# Reshaping a nanobody against an antirestriction protein

The surface this nanobody covers on its target, an antirestriction protein, is a patchwork of helix, strand and loop. An aspartate lies near aromatic and aliphatic side chains, flanked by a loop with exposed backbone and by the end of the protein chain. None of the binders here has been made or tested, so every structure and binding effect is a prediction.

Target sequence: MHQNINTSEAIRLLKEDNYANWSWSGAQALVEYIEDLESSEDIRIEFDEVAFRCDFSEYSSALEAAQDYGFIPEDDEDEDDVESSAIAYLEDKTTVIKFEGGVIIQQF

Starting nanobody: QVQLQESGGGLVQPGGSLRLSCAASGDISKALENGWYRQSPGKQRELVATILKYGLTMHVYSVKGRFTISRENAKNAWYLQMNSLKPEDTGVYYCHAKWTPRGDSWGQGTQVTVSS

Folding the sequences together gives this model.
């Protein structure tokens, strides 16, 4: 069943999901991504917090996310270069939502 | 390379129903998205509905409440149940898969015609 919820309500509902560990900034980034997708594609996405946490995961960095999927960082690269390489690795494979404080990826 | 084959299209009266099926020649567990697109005469191909790997569904506004996308990973297939069909739903319907790593597969299309 479709629920008509505003941005603030959607963020709050995600944060209240005890089975997910969405940060406030991560929940905001996910909701804004979904709303942008709805607008740009003229689609309707039913709010379903279980579906959201099953398809998307938040990480504190792209490196952390990429390592779960087999990325091996190069020795001697500085932190910014490794993070950029991890982002490229993930973007080749899935949806990556970047925000201040971390990334959210579509699980793959 | 996974190949996709649509079935279930046809001619139906307004208010009727059809169920489209997409059969994949291989494992769809690697799909990031499985979807349905349609193309009406003189228009560009447009998204109708899509389902993400773990079940998030998306439907265009014009079909929400009338069409339902679903997927059966064990059968390497996904479906579009189309109810309350209208003449404006007429078009060629294509199934689509978006893979990881990046790539897309498309079916050849199946005609759906809604007419009195």
């Amino acid at each position: 069943m479709h629920q008509n919820i505003n941005t603030s309500e959607a963020i709050r509902l995600l944060k209240e999901d005890n089975y997910a560990n969405w940060s406030w900034s991560g929940a905001q980034a996910l909701v804004e991504y979904i709303e942008d997708l709805e607008s740009s594609e003229d689609i309707r996405i039913e709010f379903d917090e279980v579906a959201f946490r099953c398809d998307f995961s938040e990480y504190s960095s792209a490196l952390e996310a990429a390592q779960d999927y087999g990325f091996i960082p190069e020795d001697d690269e500085d932190e910014d270069d490794v993070e950029s390489s991890a982002i490229a690795y993930l973007e080749d494979k899935t949806t990556v939502i970047k925000f201040e404080g971390g990334v959210i990826i579509q699980q793959f | 390379q996974v190949q996709l084959q649509e079935s279930g299209g046809g001619l139906v009266q307004p208010g009727g129903s059809l169920r489209l099926s997409c059969a994949a020649s291989g494992d769809i567990s690697k799909a990031l998205e499985n979807g349905w697109y349609r193309q009406s005469p003189g228009k560009q191909r447009e998204l109708v509905a899509t389902i993400l790997k773990y079940g998030l569904t998306m439907h265009v506004y014009s079909v929400k409440g009338r069409f339902t996308i679903s997927r059966e990973n064990a059968k390497n297939a996904w479906y579009l149940q189309m109810n309350s069909l209208k003449p404006e739903d007429t078009g060629v319907y294509y199934c689509h898969a978006k893979w990881t790593p990046r790539g897309d597969s498309w079916g050849q299309g199946t005609q759906v015609t809604v007419s009195s």

Numbering runs sequentially along each chain and follows no antibody scheme. Substitutions are always in the binder.

At the start, the binder's CDR2 loop directs backbone hydrogen bonds from Lys53, Tyr54, Gly55 and Leu56 to the target's Asp55. Further along, binder Met58 rests against target Leu37, Ile43 and Ile45, and binder His59 pairs backbones with target Arg44. CDR1 meets the target's chain end, while CDR3 reaches its Glu91 to Lys93. Each mutant is compared with the parent sequence, meaning the best design up to that point.

## Mutant 1

Changing leucine 32 to alanine in CDR1 and leucine 52 to alanine in CDR2 greatly reduces predicted binding. In the parent, Leu32 lies against the target's Thr94, Gln106 and Phe108, and Leu52 against its Asp55 and Phe56. The mutant cannot be placed reliably. Alanine probably leaves too little nonpolar surface, though the two losses cannot be separated.

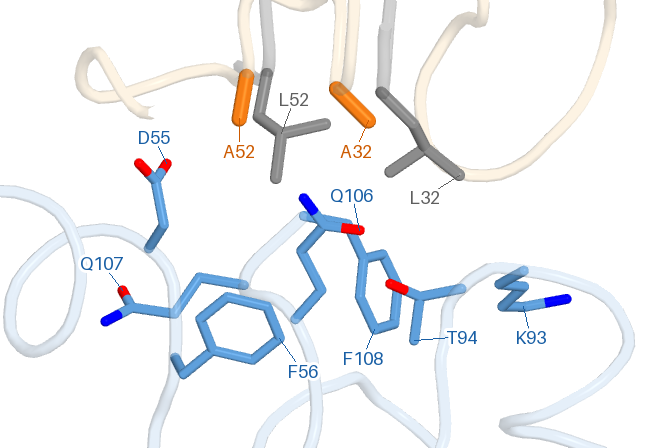
Leucines 32 and 52 to alanine near target Phe56, Gln106 and Phe108, with old side chains gray, new ones orange and target residues blue. Only one of the repeated predictions is pictured each time, with dashes for its possible hydrogen bonds; some don't hold up in repeat predictions, and the text doesn't count them.

## Mutant 2

Leucine 52 to asparagine with tyrosine 54 to alanine, both in CDR2, gives a poorer predicted binder. The parent's Tyr54 leans on target Cys54, Asp55 and Gln107, but this mutant docks differently. Asn52 hydrogen-bonds to target Ser25 and the backbone of Glu100, which Ala54 also touches. These new contacts evidently do not compensate for the original arrangement.

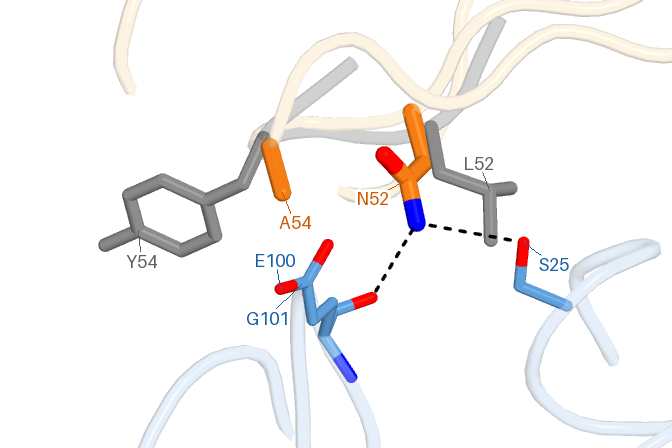
Leucine 52 to asparagine and tyrosine 54 to alanine near target Ser25 and Glu100, with the old binder laid onto the new pose.

## Mutant 3

Tyrosine 54 to proline and leucine 56 to tyrosine, again in CDR2, are together strongly disfavored by the calculation. No dependable binding position emerges. Proline has no backbone NH to offer the target's Asp55, and tyrosine may be too bulky where Leu56 meets target Ile45, Ala51 and Phe52. Either could be responsible.

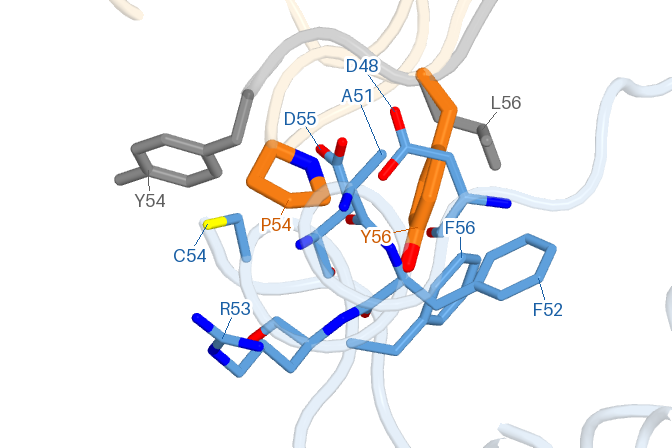
Tyrosine 54 to proline and leucine 56 to tyrosine, laid onto the parent's pose near target Ala51, Phe52 and Asp55.

## Mutant 4

With lysine 53 to arginine and tyrosine 54 to arginine, the predicted effect is strongly negative. Positive charge might seem a natural match for an acidic target, but both parent residues hydrogen-bond to its Asp55 through their backbones. The mutant's placement is too uncertain to show what goes amiss.

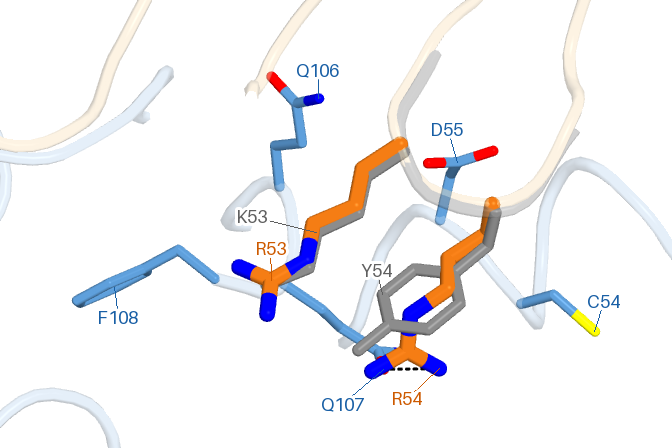
Lysine 53 and tyrosine 54 to arginine near target Cys54, Asp55 and Gln107.

## Mutant 5

Pairing leucine 52 to isoleucine with lysine 53 to arginine is predicted to impair binding severely. Both substitutions look conservative, yet no trustworthy complex results. Isoleucine branches closer to the backbone and may fit less well against target Asp55 and Phe56. Arg53, shared with mutant 4, is also a suspect.

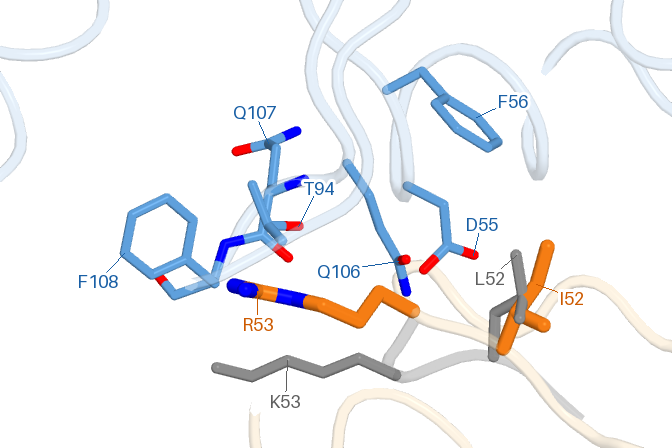
Leucine 52 to isoleucine and lysine 53 to arginine, laid onto the parent's pose near target Asp55 and Phe56.

## Mutant 6

After changing tyrosine 54 to phenylalanine and threonine 57 to valine in CDR2, predicted binding is improved. Phe54 keeps tyrosine's contacts with target Cys54, Asp55 and Gln107, so the hydroxyl appears dispensable. Thr57 grazed target Ile45 and Glu46, whereas Val57 grazes only Ile45, and framework Lys64 leaves target Arg44. These contacts do not explain the gain. Both substitutions enter the parent sequence.

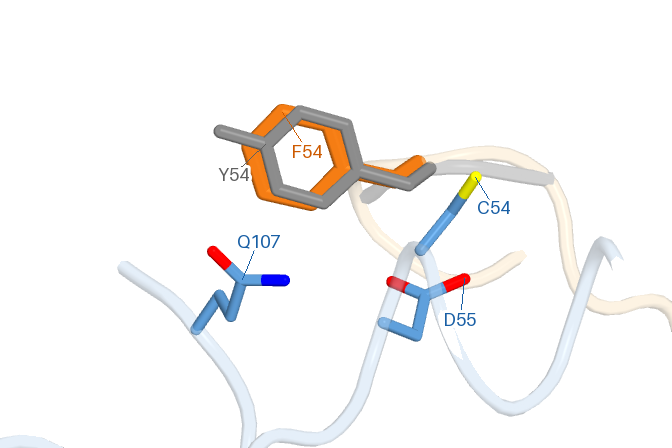
Tyrosine 54 to phenylalanine beside target Cys54, Asp55 and Gln107.

## Mutant 7

Leucine 52 to asparagine, combined with threonine 100 to tryptophan in CDR3, makes a much poorer predicted binder. Thr100 originally hydrogen-bonds to the backbone of target Lys93 and touches Phe108. Tryptophan may crowd that spot, while asparagine puts a polar amide beside target Phe56. Without a reliable model of the complex, both explanations remain tentative.

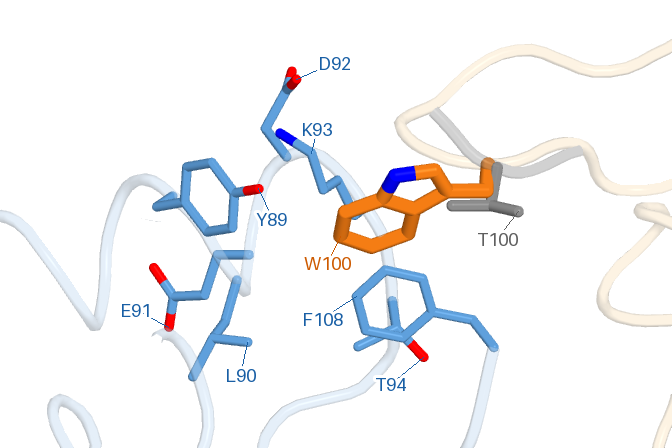
Threonine 100 to tryptophan, laid onto the parent's pose near target Lys93, Thr94 and Phe108.

## Mutant 8

Leucine 32 to glycine sharply reduces predicted binding, and the nanobody finds no convincing position. Glycine removes the side chain that lay against target Thr94, Gln106 and Phe108. It may also loosen the backbone that hydrogen-bonded to Gln106. Because this substitution comes alone, it ties the loss directly to position 32.

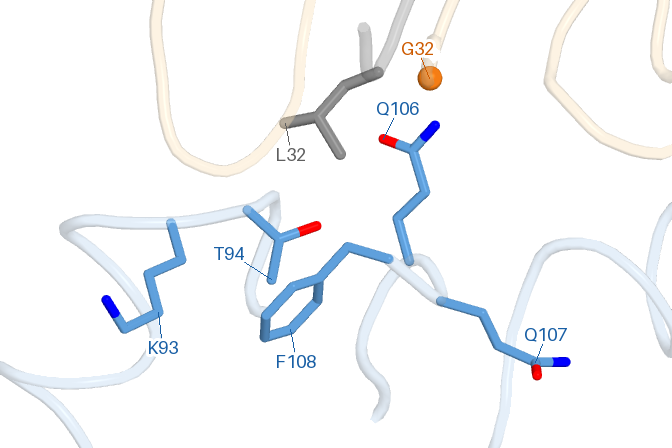
Leucine 32 to glycine near target Thr94, Gln106 and Phe108.

## Mutant 9

The calculation disfavors leucine 52 to phenylalanine. The ring retains contact with target Asp55 and Phe56 and also reaches Gln106. Elsewhere, binder His59 settles against target Arg44, but binder Met58 loses target Leu37. The larger side chain may nudge CDR2 out of its preferred seating, so touching more of the target need not help.

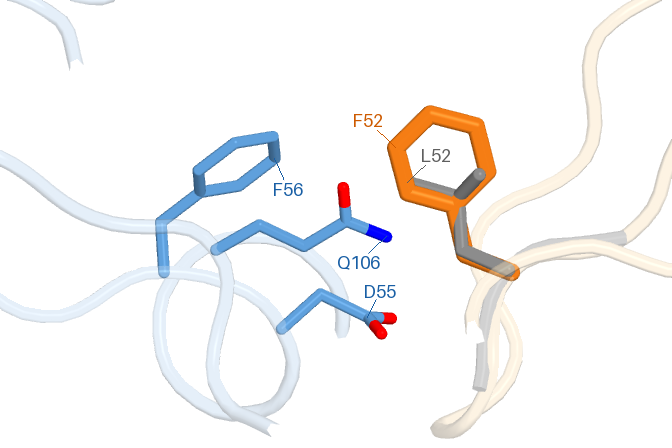
Leucine 52 to phenylalanine beside target Asp55, Phe56 and Gln106.

## Mutant 10

Phenylalanine 54 to glycine, together with aspartate 104 to glutamate in CDR3, yields a better predicted binder. Gly54 gives up the ring's contacts with target Cys54, Asp55 and Gln107 but preserves the backbone hydrogen bond to Asp55. Neither residue at binder position 104 touches the target consistently. Binder Arg102 trades its hydrogen bonds to the backbone of target Glu91 and Asp92 for a salt bridge with Asp92.

Glycine may let the CDR2 turn relax, although neither substitution can be credited separately. Both are carried forward.

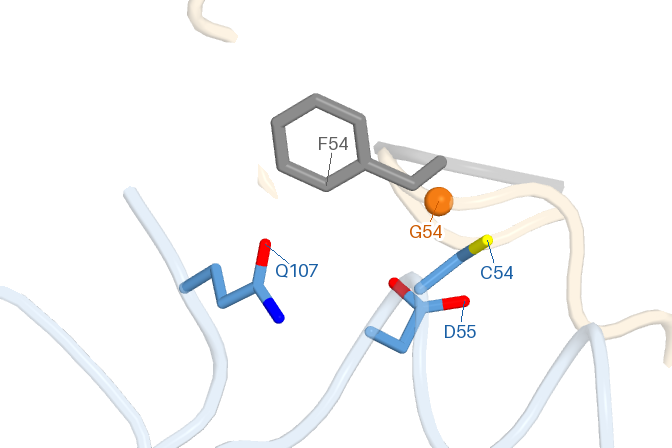
Phenylalanine 54 to glycine near target Cys54, Asp55 and Gln107.

## Mutant 11

For leucine 52 to glycine with glycine 54 to phenylalanine, the predicted effect is large and negative. Phe54 recovers its earlier contacts, but Gly52 loses target Phe56 and only brushes Asp55, and binder Lys53 no longer hydrogen-bonds to Asp55. Binder Leu47 and Leu56 newly touch target Ile43 and Phe56, respectively. Since an earlier parent accommodated Phe54, the missing leucine is the likelier cause.

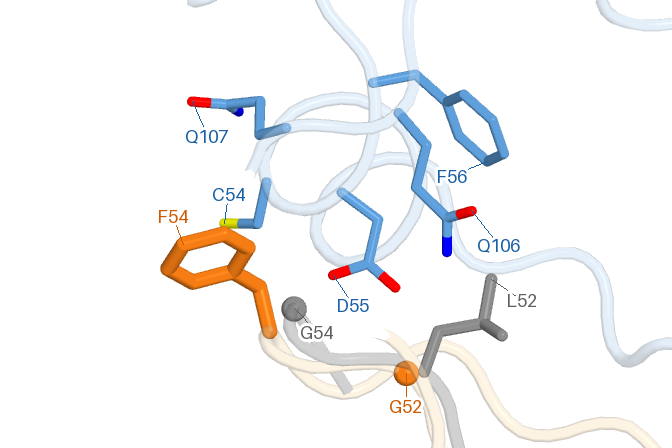
Leucine 52 to glycine and glycine 54 to phenylalanine near target Cys54, Asp55 and Phe56.

## Mutant 12

Glycine 54 to isoleucine is predicted to impair binding greatly. The parent's backbone bond to target Asp55 gives way to a complex that cannot be modelled with confidence. Size alone is an unlikely reason, as tyrosine and phenylalanine both fitted here. Isoleucine's branching next to the backbone may instead conflict with the shape of the turn.

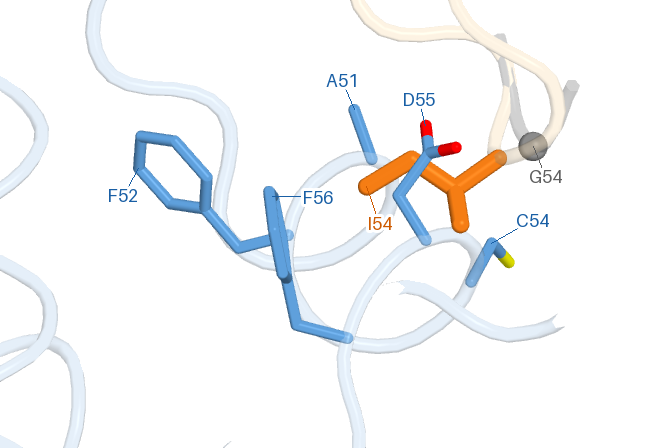
Glycine 54 to isoleucine, laid onto the parent's pose near target Cys54 and Asp55.

## Mutant 13

Leucine 56 to valine is favored by the calculation. The shorter side chain releases target Ile45, stays against Ala51 and Phe52, and now touches Asp55, with the backbone hydrogen bond intact. Binder Val57 comes to rest on target Glu46 and framework Tyr61 on target His2, while binder Met58 loses target Leu37. A compact side chain may let CDR2 sit more snugly against this helical patch. Val56 joins the parent sequence.

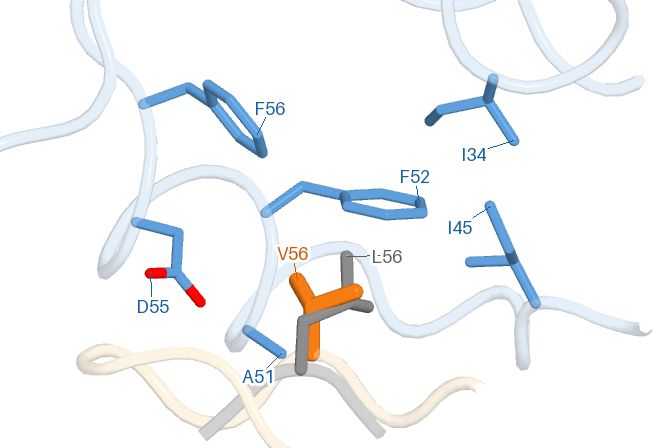
Leucine 56 to valine among target Ile45, Ala51, Phe52 and Asp55.

## Mutant 14

With glycine 54 to lysine and valine 57 to glycine, predicted binding is heavily reduced, and no reliable docking is found. In the parent, Val57 both lies against target Glu46 and pairs backbones with it. Glycine could make that stretch too flexible, while lysine could disturb the turn at target Asp55.

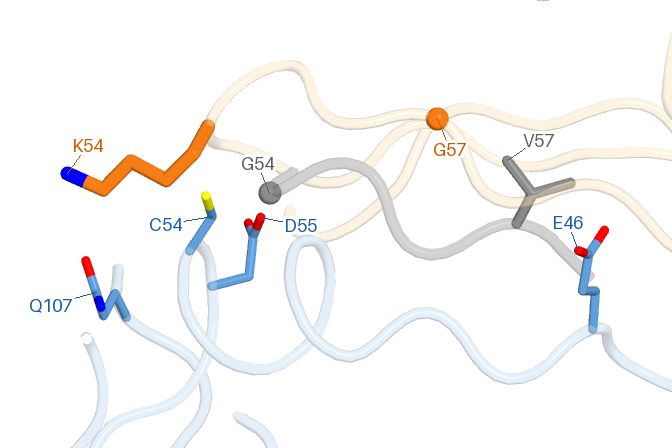
Glycine 54 to lysine and valine 57 to glycine near target Glu46 and Asp55.

## Mutant 15

Changing leucine 32 to isoleucine and, in CDR3, proline 101 to glycine produces a far poorer predicted binder. Ile32 keeps target Phe108 but loses Thr94 and Gln106, including the backbone hydrogen bond. Pro101 sat against target Asp92, Lys93 and Thr94, whereas Gly101 makes no lasting contact. Both loops lose their grip on neighboring parts of the target, so blame cannot be assigned to one.

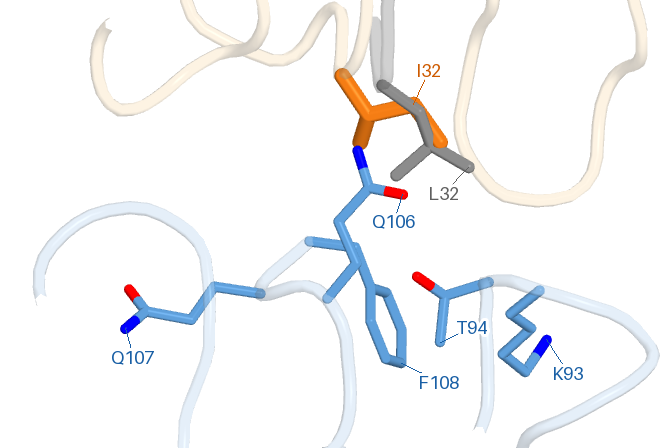
Leucine 32 to isoleucine near target Thr94, Gln106 and Phe108.

## Mutant 16

Proline 101 to methionine has a negative predicted effect. Methionine touches the same target residues, Asp92, Lys93 and Thr94, although binder Tyr61 slips away from target His2. The local contacts offer little explanation. Proline's ring may hold CDR3 in a shape that a flexible residue maintains less well.

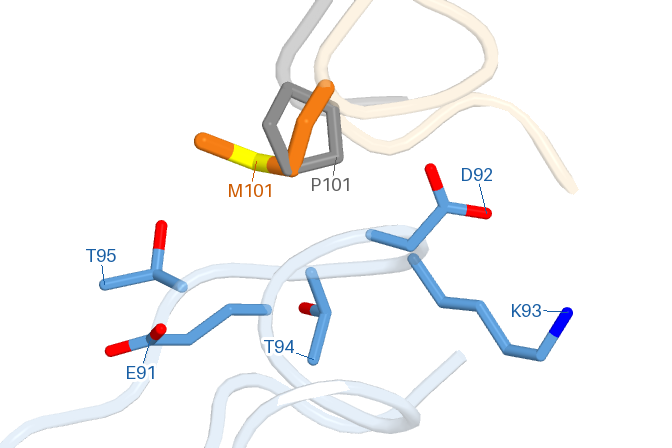
Proline 101 to methionine beside target Asp92, Lys93 and Thr94.

## Mutant 17

Leucine 32 to lysine is strongly disfavored by the calculation. Lys32 still touches target Phe108 and gains a hydrogen bond to the backbone of Lys93, but it gives up Thr94 and Gln106. Binder Arg102 ends up near the like-charged target Lys93, and binder Tyr61 loses target His2. One polar bond seems a poor exchange for leucine's close fit.

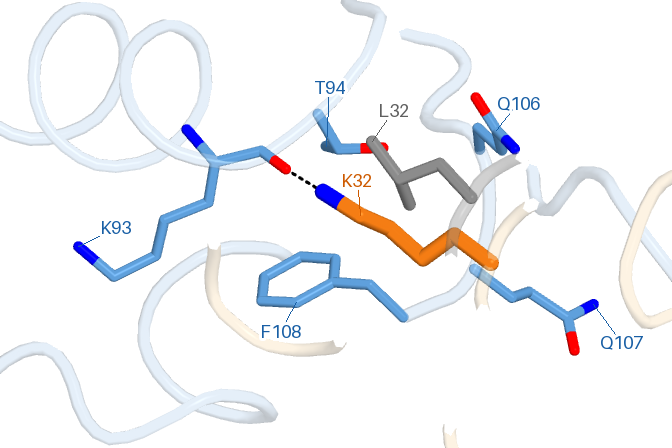
Leucine 32 to lysine near target Lys93, Gln106 and Phe108.

## Mutant 18

Valine 57 to leucine with histidine 59 to glycine, both in CDR2, is predicted to impair binding markedly. In the parent, Val57 and His59 lie against target Glu46 and Arg44, respectively, and pair backbones with them. The mutant's position is unresolved. Valine favors an extended backbone and glycine is flexible, so the changes may together weaken this strand-like pairing.

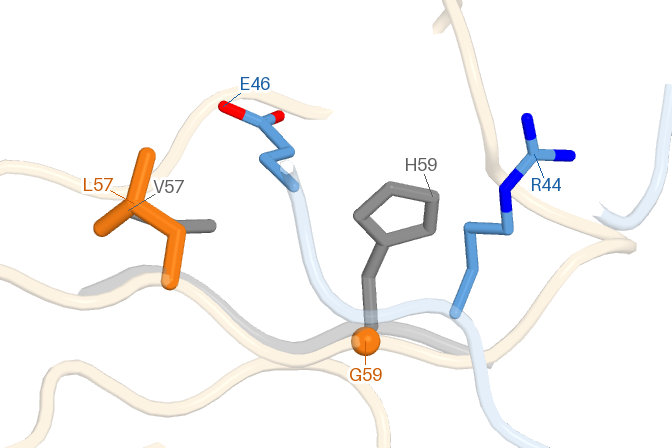
Valine 57 to leucine and histidine 59 to glycine, laid onto the parent's pose near target Arg44 and Glu46.

## What this target wants from a binder

The best design is mutant 13, a far better predicted binder than the start, with a confidently modelled interface. Relative to the start, it carries tyrosine 54 to glycine, leucine 56 to valine, threonine 57 to valine and aspartate 104 to glutamate.

Final sequence: QVQLQESGGGLVQPGGSLRLSCAASGDISKALENGWYRQSPGKQRELVATILKGGVVMHVYSVKGRFTISRENAKNAWYLQMNSLKPEDTGVYYCHAKWTPRGESWGQGTQVTVSS

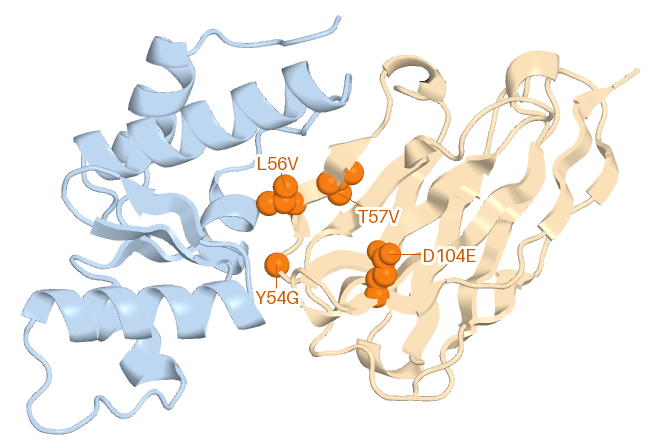
The final complex, with the target pale blue, the binder pale orange and side chains that differ from the start as orange spheres.

The predictions favor a CDR2 turn that presents the backbone of binder residues 53 to 56 to the target's Asp55. Glycine suits position 54, and aromatic rings are tolerated there. Compact, nonpolar valine suits position 56, against target Ala51 and Phe52. Binder Val57 and His59 then pair with the target's loop backbone, with Met58 covering its Ile43 and Ile45. Of the retained substitutions, only Val56 shows its predicted benefit in isolation.

Around this core, the calculations prefer leucine at binder position 32, against target Thr94, Gln106 and Phe108, and at position 52, against target Asp55 and Phe56. Rigid proline is favored at binder position 101, against target Asp92 to Thr94.

They argue against removing or charging the side chain at 32, enlarging it at 52, and placing isoleucine at 54. Every mutant that introduces lysine or arginine also fares much worse, though mostly alongside a second substitution. Acidic as this target is, the predictions favor well-placed backbone hydrogen bonds and closely fitting nonpolar side chains over added positive charge.